Mutating a nanobody against a Glaciimonas Hpt domain protein

The target was an Hpt domain-containing protein from an unclassified Glaciimonas: MNLARNNEMDERAIDLDILREFVGDDADILKHFLGRFFDALRTGMLNMRSMILLEQWTEVSALVHTLKTSALAIGAVKFATLCGAIEKLAALPLTCESEIDPRKILIQELNRSFIDVENAVNDVLPLVAPRWSTNES

The starting binder was a nanobody (VHH): EVQLLESGGGLVQPGGSLRLSCAASGRISSLNSVAWFRQAPGKERELVSEIFSDGSIDYADSVKGRFTISRDNSKNTLYLQMNSLKPEDTAVYYCNAFIPGYNPPGLYWGQGTLVTVSS

Predicted structure:
């Protein structure tokens, strides 16, 4: 699917209806798997930072392929599309004379999309310190 | 590609025990978690127990102290030992494997095995 070409897709950061296709409609089960998929994305984003610093673009390409598949499970289509673009570009043996590295531009866009995914997940379930926690004991 | 097959269900008296097995076919990547879920008649599916890739284990409050989850990685098999069974444990039990990043969605379910606890 070439979502970047059409730009007609829903710009929501996640889509729980996609996740429901895999795990059903129970709210507790949905929140459980949303958390597991998001943790996989978060861990991958952290690991990718190290790979980029070490110029390990082949490893980056393999990692974003994995992130793409996990993002599709929760309907994070924009994030997944960026992963696909980075996957292709990072696999190329680029020797660039330009001052602009297109891989790093796409990585910046991926980071912004990850923040949107994180915010959307936080609106559904608290991660560590929920915004809506109460003082009740 | 991964297929899960549960076995070990059946009819048992309250207070009895059963051991469920879940055999996986195909290869599973090194990063996964495995779980048991159950669905009682007329109810939503619920998590029973889960083993994470780091080996840590979680249990639903309703089964703590009675059920024990375990895994034999050499056989790609997940187990659920169920002791002190109660009528409310009656359900279809499903095996689940979660392998993030392995073929979308990376989520695999067995067909289920029925456990009936009845006097």
């Amino acid at each position: 699917m070439n979502l970047a070409r059409n730009n007609e897709m829903d710009e929501r950061a996640i889509d729980l209806d996609i996740l429901r296709e895999f795990v059903g409609d129970d709210a507790d089960i949905l929140k459980h798997f949303l958390g597991r998929f998001f943790d996989a994305l978060r861990t991958g984003m952290l690991n990718m930072r190290s790979m980029i610093l070490l110029e390990q673009w082949t490893e980056v390409s393999a990692l974003v392929h994995t992130l793409k598949t996990s993002a599709l499970a929760i309907g994070a289509v924009k994030f997944a599309t960026l992963c696909g673009a980075i996957e292709k570009l990072a696999a190329l043996p680029l020797t660039c004379e330009s001052e602009i590295d297109p891989r790093k531009i796409l990585i910046q866009e991926l980071n912004r999309s990850f923040i949107d995914v994180e915010n959307a997940v936080n609106d559904v379930l608290p991660l560590v310190a929920p915004r809506w926690s109460t003082n009740e004991s | 590609e991964v297929q899960l097959l549960e076995s070990g269900g059946g009819l048992v008296q309250p207070g009895g025990s059963l051991r469920l097995s879940c055999a996986a076919s195909g290869r599973i990547s090194s990063l996964n978690s495995v779980a048991w879920f159950r669905q009682a008649p007329g109810k939503e599916r619920e998590l029973v127990s889960e083993i994470f890739s780091d080996g840590s284990i979680d249990y639903a409050d309703s089964v703590k102290g009675r059920f024990t989850i375990s895994r034999d990685n050499s056989k790609n098999t997940l187990y659920l030992q169920m002791n002190s069974l109660k009528p409310e444990d009656t359900a279809v039990y499903y095996c689940n494997a979660f392998i993030p990043g392995y073929n979308p969605p990376g989520l695999y379910w067995g067909q289920g095995t029925l456990v009936t606890v009845s006097s």

All structures and binding effects here are computed estimates that only experiments could confirm. Numbering runs sequentially along each chain and follows no antibody scheme.

The starting design sat against a mostly helical surface. In its CDR3, N96 and L107 touched target F33, F98 lay against target R36 and F37, and the stretch from P100 to P105 reached target F22, A40 and T69. Binder framework residues F37, L47 and W109 covered target I29, H32 and F33 (both chains have an F37). Target R36 made a salt bridge with binder E50 and a hydrogen bond with binder S33, while binder E44 lay near the like-charged target D26. Each candidate was made from the best design so far, the parent, and compared with it.

1. F98->S changed a CDR3 residue whose ring rested on target R36 and F37. For predicted binding, the mutation was detrimental. The candidate could not be placed reliably on the target, but a small polar serine would presumably leave much of that surface uncovered.

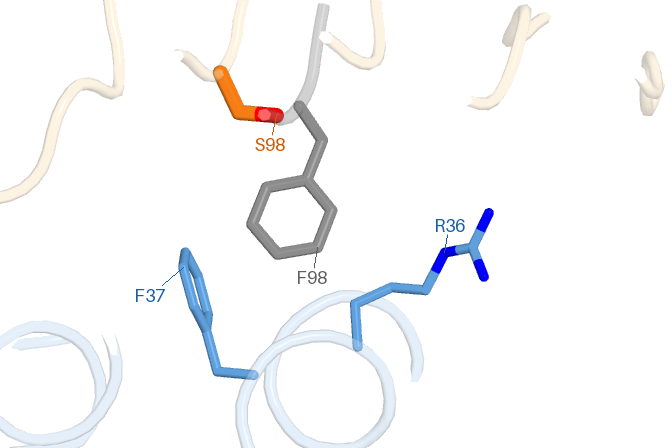
F98->S beside target R36 and F37, with the old side chain gray, the new one orange and target residues blue. The close-ups each come from a single predicted structure, whose polar contacts are dashed; the text goes by what most predictions agree on, which may be fewer bonds.

2. L107->V shortened a CDR3 side chain that lay against target F33. The computed verdict was a gain, and this became the parent. Valine touched target F22, F33 and F37. Elsewhere, binder F52 met target R131, binder P105 met target A73, and the backbone of binder P100 hydrogen-bonded to target S70, while binder P104 left target T69. The smaller hydrophobe may have let the loop settle closer to the aromatic patch.

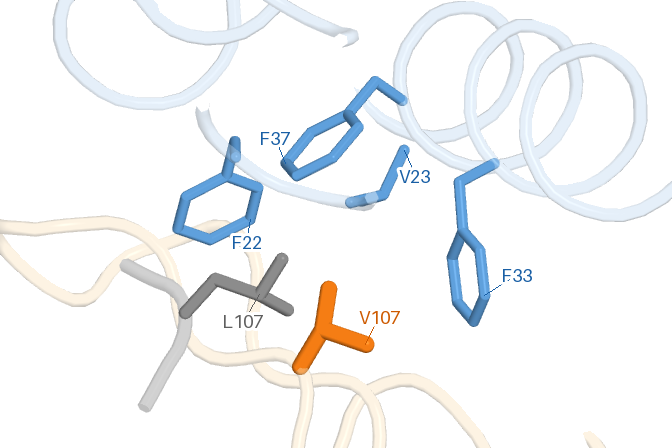
L107->V with target F22, V23, F33 and F37.

3. N32->G removed a CDR1 side chain at a position that hydrogen-bonded to target R36 in the parent. Carrying it, the binder was about unchanged in predicted binding, so N32 stayed. Glycine made no lasting contact, which suggests that the bond was worth little, perhaps because water could replace it.

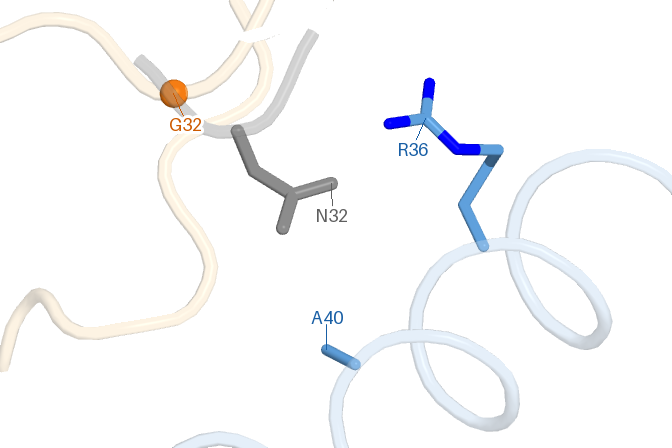
N32->G with target R36 and A40.

4. P105->N replaced a CDR3 proline nestled against target F22, F37, T69 and A73. As far as modelled binding went, the mutation was neutral, and it was not kept. Asparagine touched only F22. Binder F52 lost target R131, and binder P100 lost target F37 and S70, but the backbone of binder G101 gained a hydrogen bond to S70. That rearrangement may have offset the lost packing.

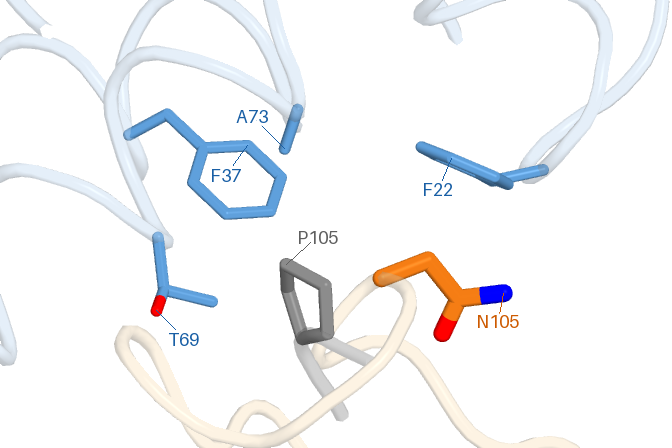
P105->N with target F22, F37, T69 and A73.

5. N96->E put an acid at a CDR3 position that just grazed target F33. The predicted verdict was a large loss. No dependable pose emerged, so the reason is an inference: a longer, charged side chain may have been costly to bury beside an aromatic ring.

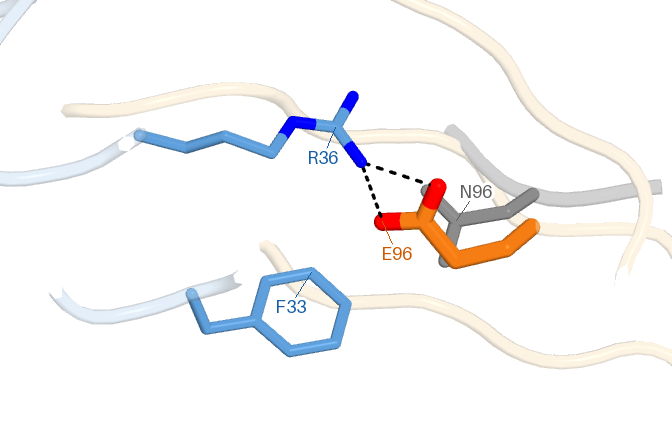
N96->E with target F33 and R36.

6. F98->W enlarged the binder ring lying on target F33, R36 and F37. With tryptophan, the binder was expected to be greatly impaired relative to the parent. Its placement was uncertain, but the bulkier indole plausibly did not fit the space that phenylalanine filled.

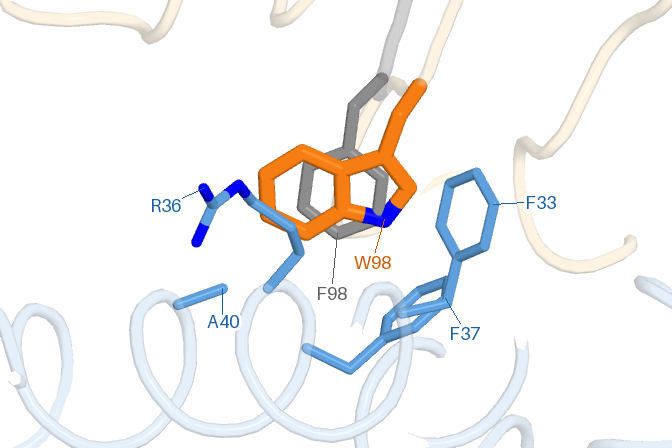
F98->W with target F33, R36, F37 and A40.

7. Y102->R exchanged a CDR3 tyrosine that only brushed target T69 for a cation. For predicted binding this was beneficial, and the candidate became the parent. Arginine also just brushed T69, while binder S33 lost its hydrogen bond to target R36 and binder F52 lost contact with target R131. These contacts do not explain the gain.

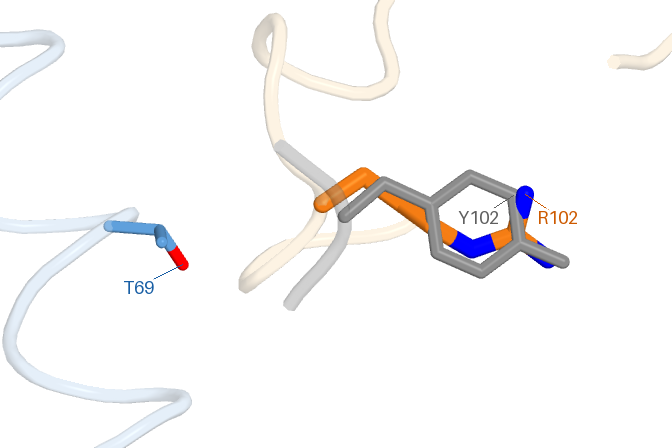
Y102->R with target T69.

8. I28->L swapped isomers at a CDR1 position with no persistent target contact. The computed verdict was neutral, and the parent stood. Leucine made no steady contact either, as might be expected of a conservative change away from the interface.

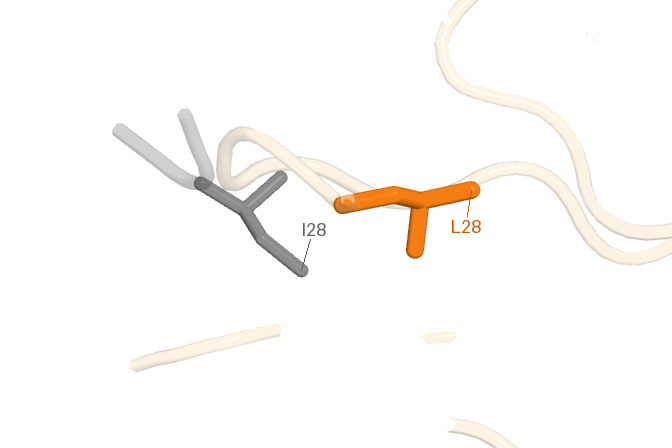
I28->L, with the old binder laid onto the new pose and no target residue near enough to draw.

9. V107->F placed a ring where the binder's valine met target V23, F33 and F37. Carrying it, the binder was far weaker than the parent in predicted binding. Phenylalanine touched all three plus target F22, but binder N96 lost contact with target F33. The ring probably crowded the patch, so reaching more residues did not mean fitting them better.

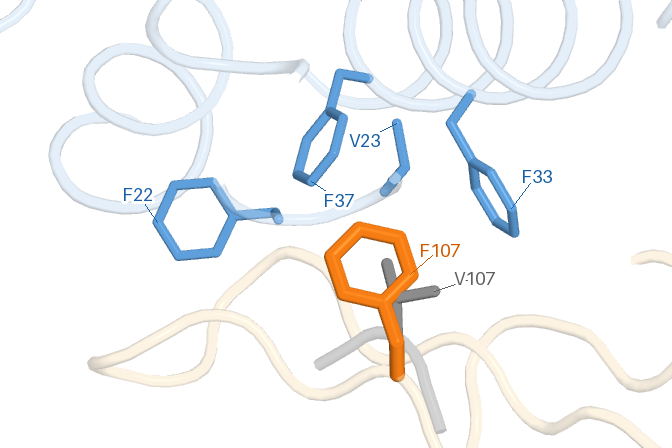
V107->F with target F22, V23, F33 and F37.

10. F98->I put a branched aliphatic group in place of the binder ring on target F33, R36 and F37. In terms of modelled binding, it was strongly detrimental, and no trustworthy pose was found. Together with serine and tryptophan, this suggested that the site needed phenylalanine's size and flat shape as well as its hydrophobicity.

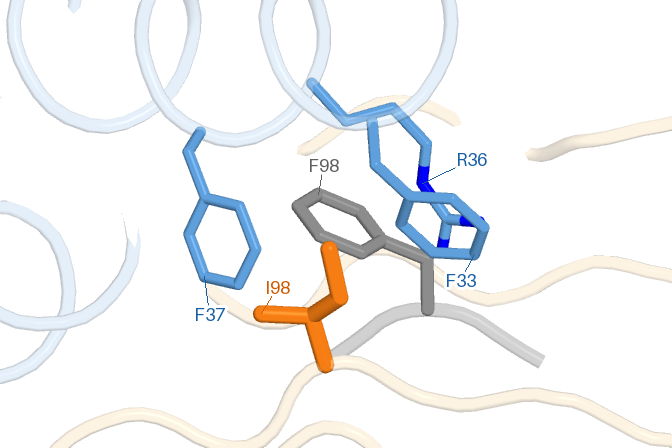
F98->I with target F33, R36 and F37.

11. R102->Q removed the charge from the CDR3 residue skimming target T69. The predicted verdict was neutral, so arginine stayed. Glutamine made the same marginal contact. The earlier gain here therefore probably owed more to losing tyrosine than to adding a positive charge.

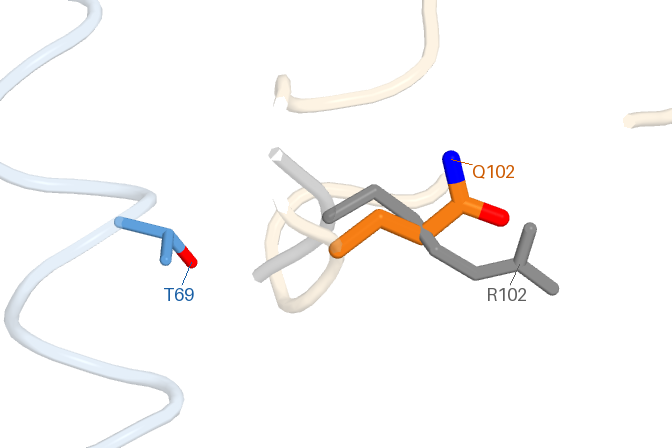
R102->Q with target T69.

12. L31->A trimmed a CDR1 leucine that had no stable contact with the target. With alanine, the binder was improved in computed binding and became the parent. The new residue made no stable contact either, so the contacts offer no explanation, though an effect on loop shape is possible.

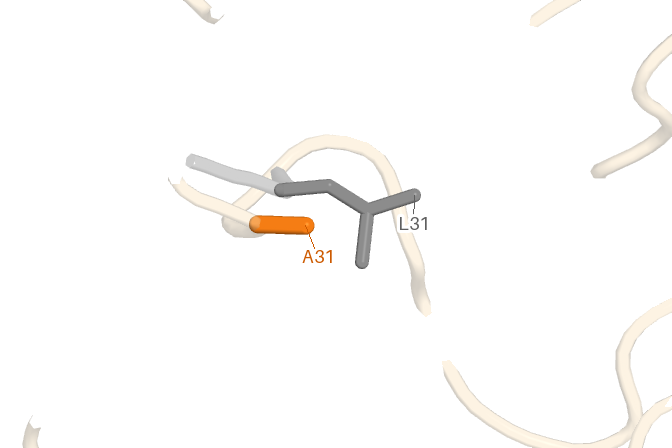
L31->A, with no target residue near enough to draw.

13. P105->T replaced the binder proline, which by then rested on target F22, F37 and A73. For predicted binding, the mutation was detrimental. Threonine kept only F22, as asparagine had, but this time no new backbone hydrogen bond appeared. That may explain the different outcomes, although the parents also differed.

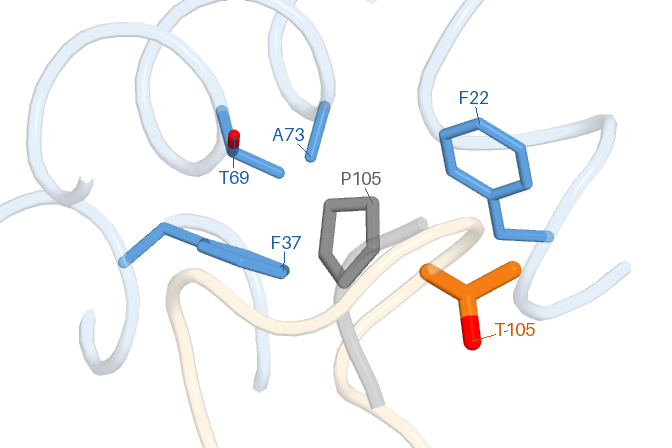
P105->T with target F22, F37, T69 and A73.

14. V107->S introduced a hydroxyl where the binder's valine sat among target V23, F33 and F37. The computed verdict was a large loss, and the binding pose was left unresolved. Serine was probably too small and polar for these greasy neighbours.

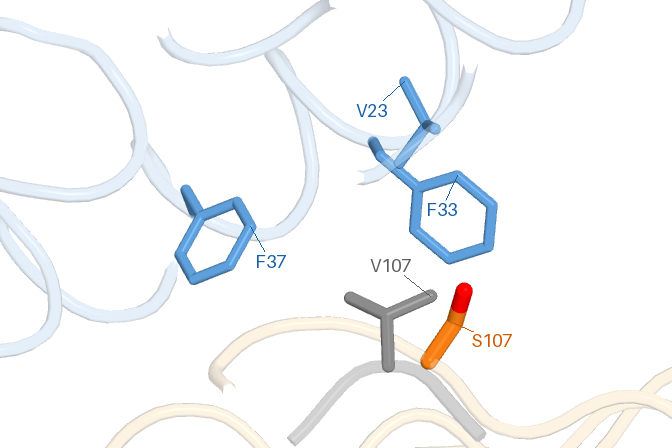
V107->S with target V23, F33 and F37.

15. P100->A changed a CDR3 proline that lay against target F37 and A40 and hydrogen-bonded through its backbone to target S70. Carrying it, the binder was predicted to bind better than the parent, and the mutation was kept. Alanine only grazed A40 and S70, so its own contacts do not account for the gain. Freeing the backbone from the proline ring may have let the loop sit more comfortably.

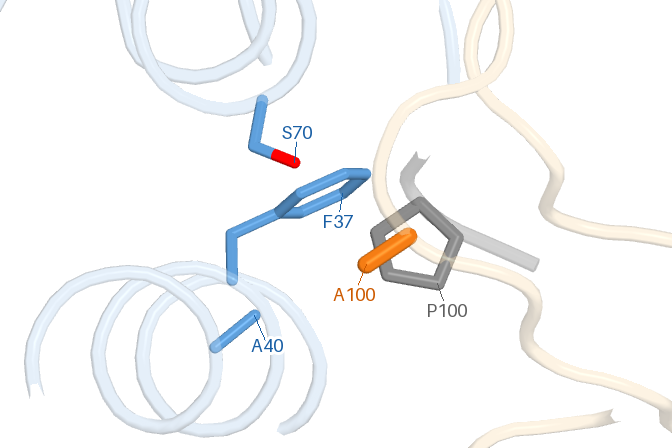
P100->A with target F37, A40 and S70.

The best design was candidate 15, carrying L31->A/P100->A/Y102->R/L107->V. It had a confidently modelled interface and was predicted to bind far better than the start.

Its sequence was: EVQLLESGGGLVQPGGSLRLSCAASGRISSANSVAWFRQAPGKERELVSEIFSDGSIDYADSVKGRFTISRDNSKNTLYLQMNSLKPEDTAVYYCNAFIAGRNPPGVYWGQGTLVTVSS

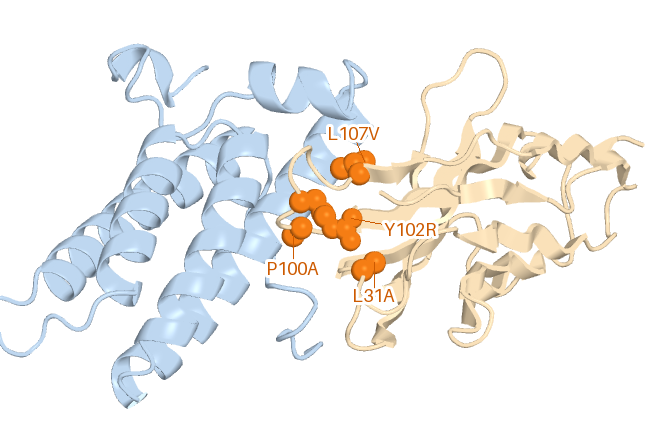
The whole final complex, with the target pale blue, the binder pale orange and the side chains that differ from the start as orange spheres.

For this target, the predictions favored a closely fitted hydrophobic cover over target F22, V23, F33 and F37. On the binder, that meant phenylalanine at 98, a compact valine at 107 and proline at 105, where asparagine was tolerated but threonine was not. Uncharged N96 and framework W109 completed the cover on target F33.

Around that core, the final model paired binder E50 with target R36 and binder D58 with target R131 in salt bridges, with binder F52 against both arginines. The backbone of binder G101 hydrogen-bonded to target T69 and S70, and binder framework residues F37, R45 and L47 covered target I29 and H32. None of these binder positions was mutated, so their individual worth is untested.

At the binder's periphery, the predictions favored alanine at 31 and 100 and arginine or glutamine at 102, for reasons the contacts left unclear. They argued against glutamate at 96, against a smaller, larger or branched replacement for F98, and against a bulky or polar residue at 107.